User: Which surface does this 70-residue minibinder cover on its target, a CopG family transcriptional regulator from Legionellaceae?

Target: MPRVTITLPNALYAKLIKYAGDNDDSLSYTITKMTEIGLMVTEKSQEYQSAEDQFSEIEKHCFKLMIQMNALLKNIASKQMDYGQEEFKKLMDLSINKYQELMGIAPEEL

Starting binder: DKLSPYEILRESFRIAKGNPEKFDEAEKFFAEQLKKYKDEISPKIQFYFFVNFLNVLEIAKKGGYSYLLQ

Advisor: It covers a mostly helical, hydrophobic surface that includes target L65, M66, M69, L73, L91 and Y99, with charges at E59 and K98. The binder's third helix supplies most contacts, supported by the first two. All structures and effects described here come from computed predictions of the interface, not from measurement.

User: What do binder mutations V51->D and N55->Q do in round 1?

Advisor: They score below the start and are dropped. In helix 3, V51 rests against target M92 and Y99, while N55 hydrogen-bonds to target S95. The variant cannot be placed reliably, possibly because aspartate brings a charge into nonpolar surroundings.

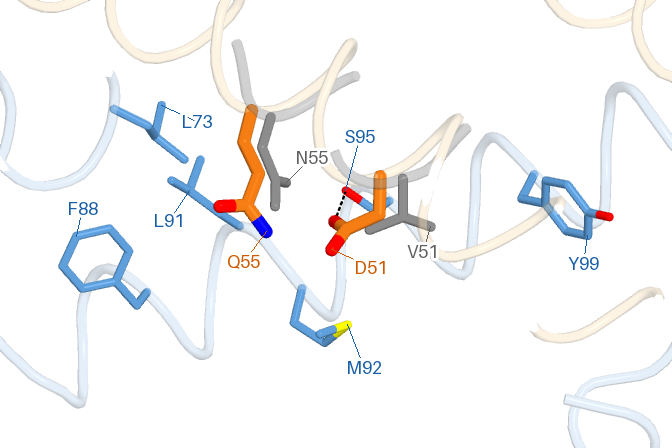
N55->Q and V51->D near target M92, S95 and Y99, with old side chains gray, new ones orange and target residues blue. In every panel, a dashed line is a polar contact in that particular model; the discussion ignores those that don't recur across predictions.

User: And Y6->F with E27->L?

Advisor: This pair is expected to hurt. Position 6 still meets target L65, but leucine at 27, in helix 2, gives up the salt bridge to target K98. Binder D24 forms one instead, while V51 and L54 lose target Y99, so the cost may extend beyond charge pairing.

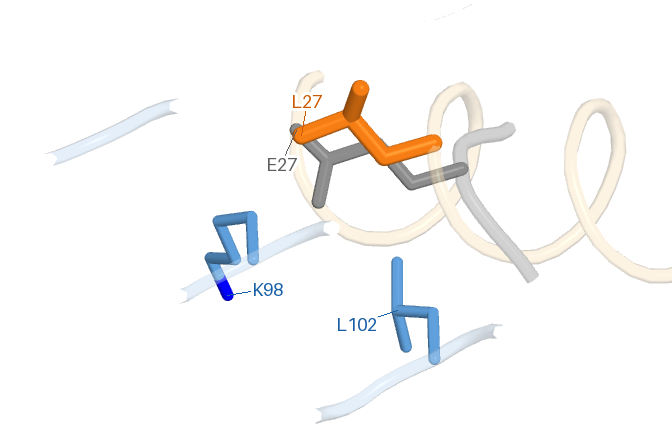
E27->L beside target K98 and L102.

User: How about E27->N, Y37->R and F47->I?

Advisor: They score about level with the start, which stays the best design so far. R37 retains target I58, and I47 keeps target Y99 and L110 while binder V51 picks up target I96. N27 trades the salt bridge for contact with target L102, suggesting that this bridge is dispensable.

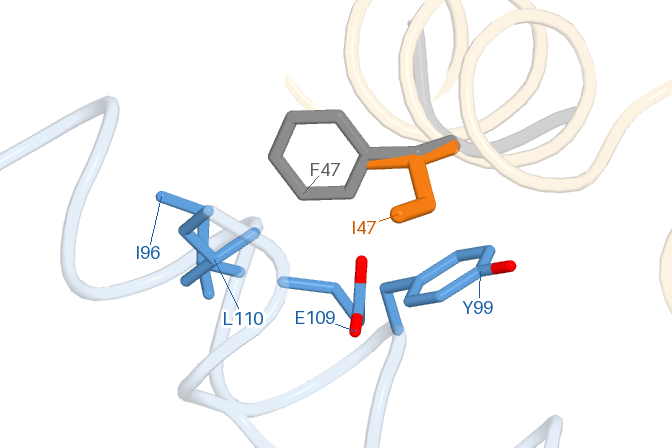
F47->I among target I96, Y99 and L110.

User: What comes of L9->V, N52->G and V56->E?

Advisor: The variant scores far below the start. All three original residues touch target M69, and no dependable arrangement emerges without them. A shorter side chain, a helix-loosening glycine and a new charge could each disturb the packing around that methionine.

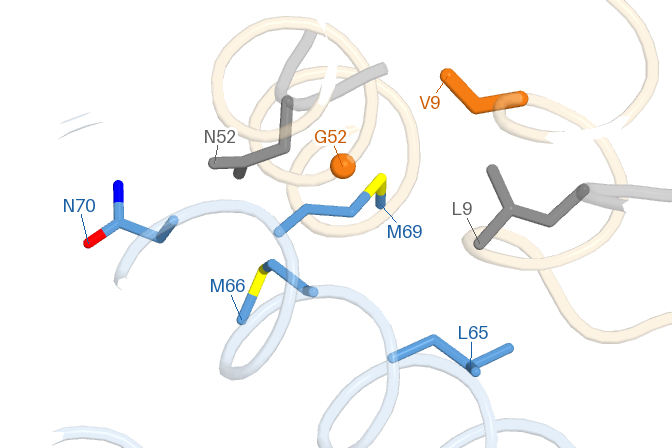
N52->G and L9->V near target L65 and M69, with the variant overlaid on the earlier design's pose.

User: Round 5 has L34->K and F50->I. What happens?

Advisor: Together they are expected to hurt. In helix 2, position 34 leaves target M103 and only grazes target C62. I50 keeps target Y99 and M103 but lacks the ring's reach to target L102. Both mutations plausibly thin the hydrophobic cover here.

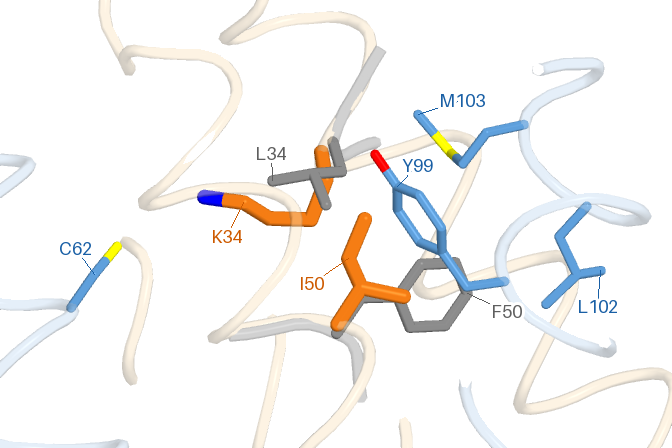
F50->I and L34->K with target C62, Y99, L102 and M103.

User: What about F13->K and F49->E?

Advisor: These score far below the start, leaving the binder's placement uncertain. F13 only brushes target M69, but F49 lies against target C62, L65 and M69. Burying glutamate there is the likelier problem, though the pair cannot be separated.

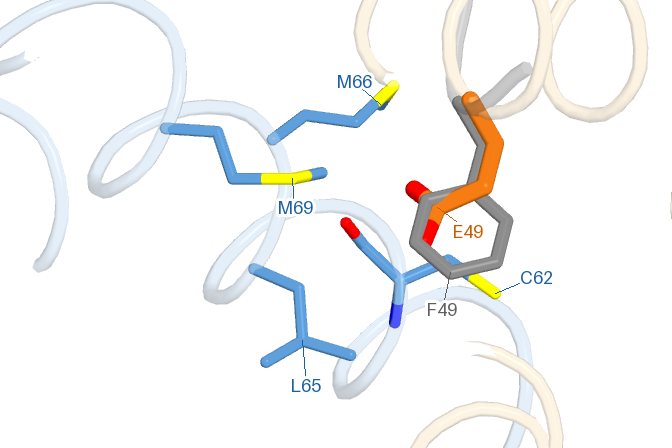
F49->E facing target C62, L65, M66 and M69.

User: And I45->E, Q46->G and F47->I?

Advisor: The set is expected to hurt. I45 contacts target F55, E59 and F63, whereas E45 finds no lasting partner, perhaps repelled by target E59. Position 46 remains marginal, and I47 holds only target Y99. The binder shifts, and helix 1 loses target H61 and L65.

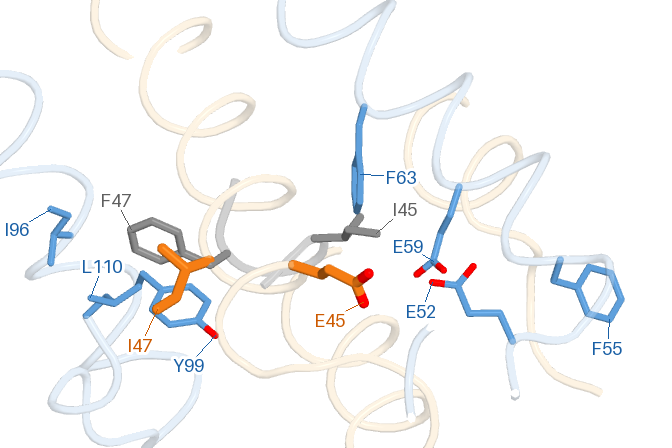
I45->E and F47->I near target F55, E59, F63 and Y99.

User: How do F13->Y and N52->T fare?

Advisor: They score above the start and become the best design so far. Y13 skims target M69 just as phenylalanine does, while T52 adds target M66 to its contact with target M69. Threonine's methyl group may suit these methionines, although neither mutation is tested alone.

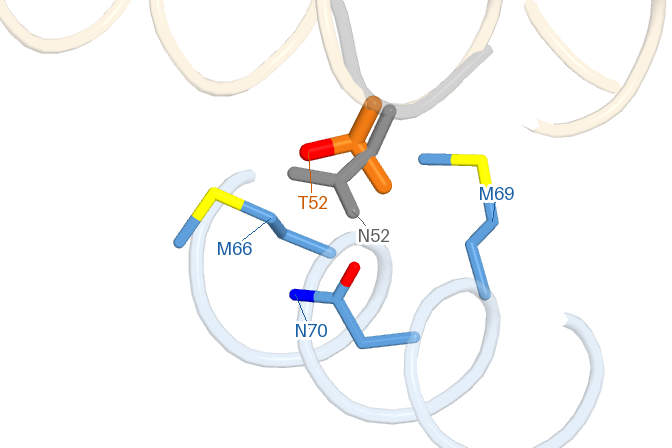
N52->T beside target M66, M69 and N70.

User: On that background, what do F47->W, L54->Y and Y65->R do?

Advisor: They are expected to hurt considerably. W47 gains target L110, Y54 exchanges target Y99 for L94, and loop position 65 stays peripheral. Binder S42 loses its hydrogen bond to target E59, and V51 loses target Y99, so the larger rings may unsettle the wider fit.

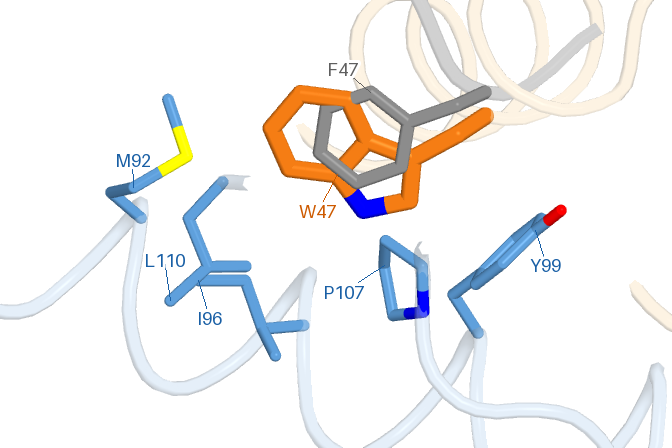
F47->W among target I96, Y99 and L110.

User: What about E27->Y with G63->V?

Advisor: That combination scores far below the best design so far. Y27 touches target K98 without a salt bridge, and V63 reaches target I76 and Q80. Meanwhile binder V51 and L54 lose target Y99, and S42 loses its bond to target E59. New contacts at the edge seem to come at the expense of established ones.

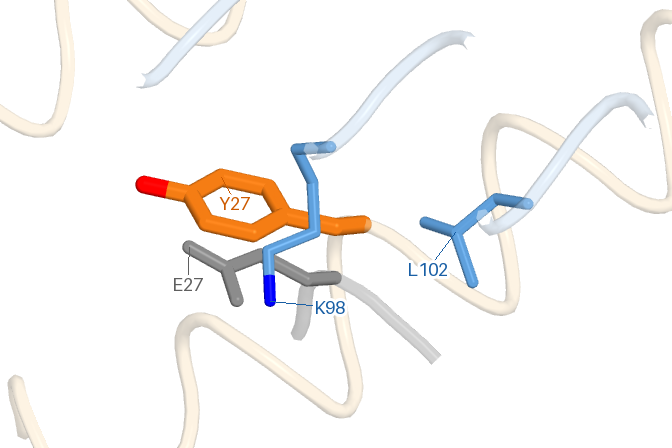
E27->Y next to target K98 and L102.

User: And A31->L with I59->Y?

Advisor: These are expected to hurt a great deal. L31 settles against target M103, and Y59 keeps the same partners, including target L73, I76 and L91. Binder F47 loses target I96, and F50 loses target M103. Crowding is possible, but the contacts do not explain so large a drop.

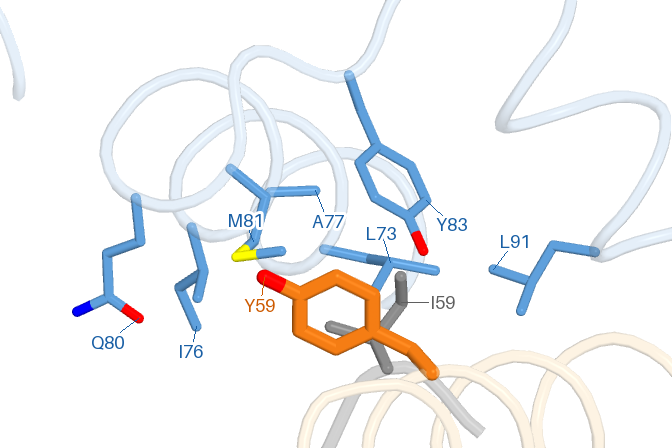
I59->Y among target L73, I76, Y83 and L91.

User: Round 12 combines P5->F, E27->L and K35->V. How does it do?

Advisor: It scores far below the best design so far, with no trustworthy model of the complex. P5 normally fits against target I58, H61 and C62, E27 pairs with target K98, and K35 hydrogen-bonds to the backbone of target L102. The new side chains cannot make those polar links, and phenylalanine may be too bulky.

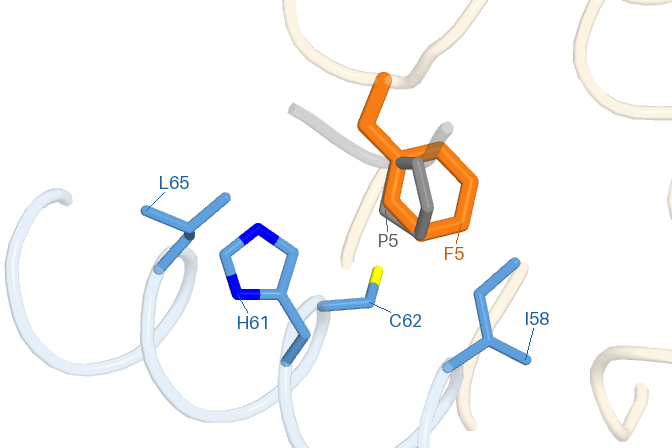
P5->F near target I58, H61 and C62.

User: What follows from E27->D and I41->E?

Advisor: They are expected to hurt badly, and the binder's position is again unresolved. Aspartate keeps the charge at 27 with less reach. Loop residue I41 lies against target I58 and E59, so glutamate there may replace hydrophobic contact with repulsion.

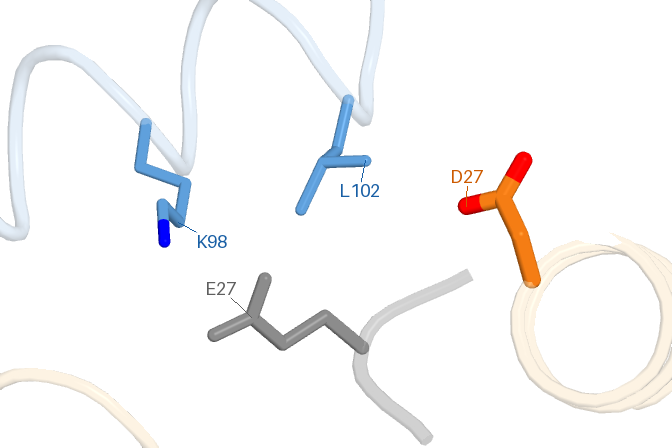
E27->D near target K98 and L102, with the variant overlaid on the earlier design's pose.

User: How about L54->F and N55->Y?

Advisor: The pair scores far below the best design so far. F54 swaps target Y99 for L94. Y55 adds target M92 but forfeits the hydrogen bonds to target S95, and binder V51 loses target M92 and Y99. Adjacent rings may be more than this stretch can accommodate.

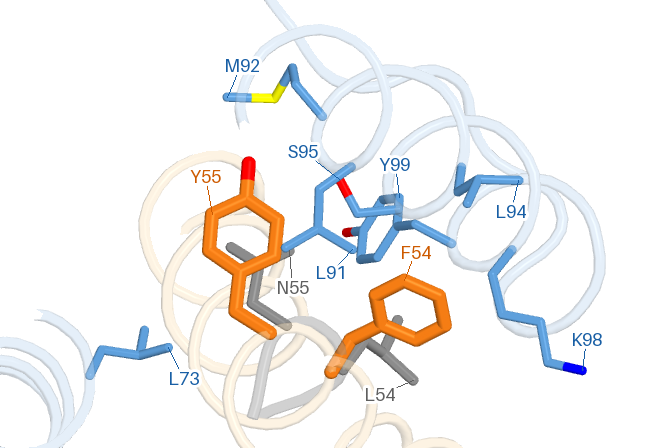
N55->Y and L54->F facing target L91, M92, S95 and Y99.

User: And I45->V with Y48->A?

Advisor: These are expected to help, and both carry forward. V45 keeps target F55 and E59 and adds target F63, which I45 does not reach in the round 8 design. A48 still touches target M66 without the ring. Smaller side chains may let the start of helix 3 sit more snugly.

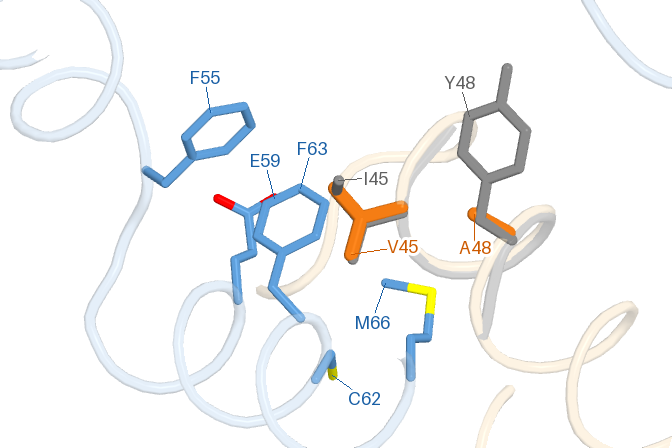
I45->V and Y48->A beside target F55, E59, F63 and M66.

User: What do K28->R, F47->K and N55->M do?

Advisor: They score above the round 15 design and form the new best design so far. R28 stays at the fringe of target L102, and K47 retains target I96 and Y99, presumably through its carbon chain. M55 gives up the side-chain hydrogen bond to target S95, keeps the backbone one and adds target M92. Flexible, nonpolar methionine may suit this pocket, though the gain belongs to the trio and comes despite binder T52 losing target M66.

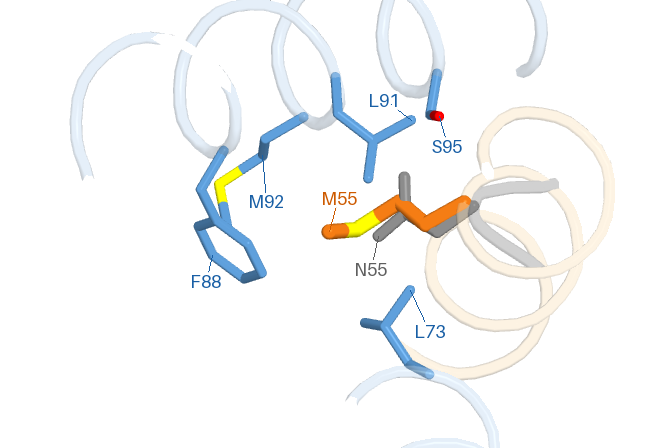
N55->M among target L73, L91, M92 and S95.

User: What about Y37->V and V56->M?

Advisor: They are expected to hurt. V37 no longer holds target I58, while M56 keeps target M69, L72 and L73. Binder M55 loses its backbone bond to target S95, and E58 its salt bridge to target K98, hinting that the longer residue nudges helix 3.

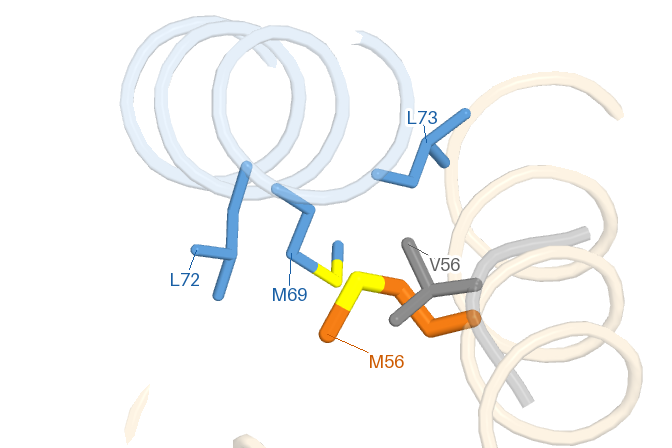
V56->M against target M69, L72 and L73.

User: And Y13->F, V45->W and M55->H?

Advisor: This variant scores far below the best design so far. F13 loses a faint contact, W45 adds target M66, and H55 keeps methionine's partners. Binder E58 loses target L91, I59 loses target A77 and a bond to target Q80, and K61 approaches the like-charged target K98. Bulk at 45 or polarity at 55 could be responsible.

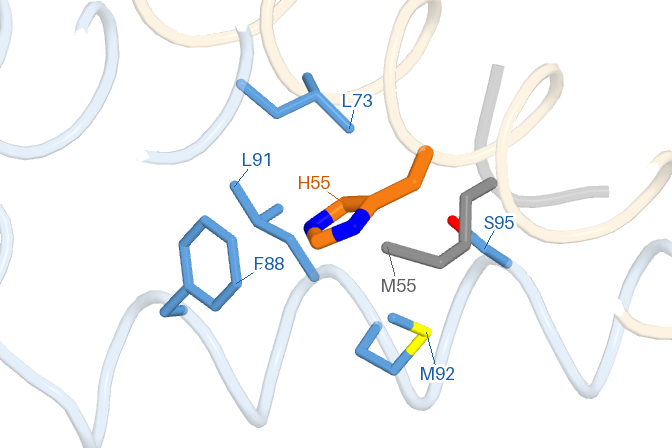
M55->H near target L73, L91, M92 and S95.

User: Which design is best overall?

Advisor: The round 16 design, which scores far above the start and has a confidently predicted interface. It carries F13->Y, K28->R, I45->V, F47->K, Y48->A, N52->T and N55->M.

Final binder: DKLSPYEILRESYRIAKGNPEKFDEAERFFAEQLKKYKDEISPKVQKAFFVTFLMVLEIAKKGGYSYLLQ

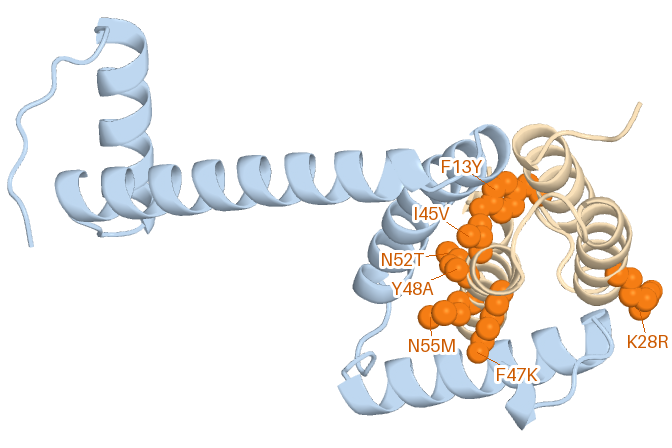
The final complex, with the target pale blue, the binder pale orange and side chains that differ from the start as orange spheres.

User: So what does this target want from a binder?

Advisor: The predictions favor a closely fitting, largely nonpolar face on helix 3. Binder F49, T52 and V56, with L9 from helix 1, surround target M69. Binder F50, V51 and L54 cover target Y99, while M55 and I59 meet target L73 and L91. Small side chains are favored at 45 and 48, threonine at 52 and a flexible hydrophobic one at 55, and 47 accepts lysine. Polar links from binder S42 to target E59, and from E27 and E58 to target K98, complete the interface.

The predictions disfavor acidic residues at binder 41, 45, 49, 51 and 56, and new aromatic bulk at 5, 45, 54, 55 and 59, even where it adds contacts. Because every round combines mutations, these preferences for individual positions remain inferences.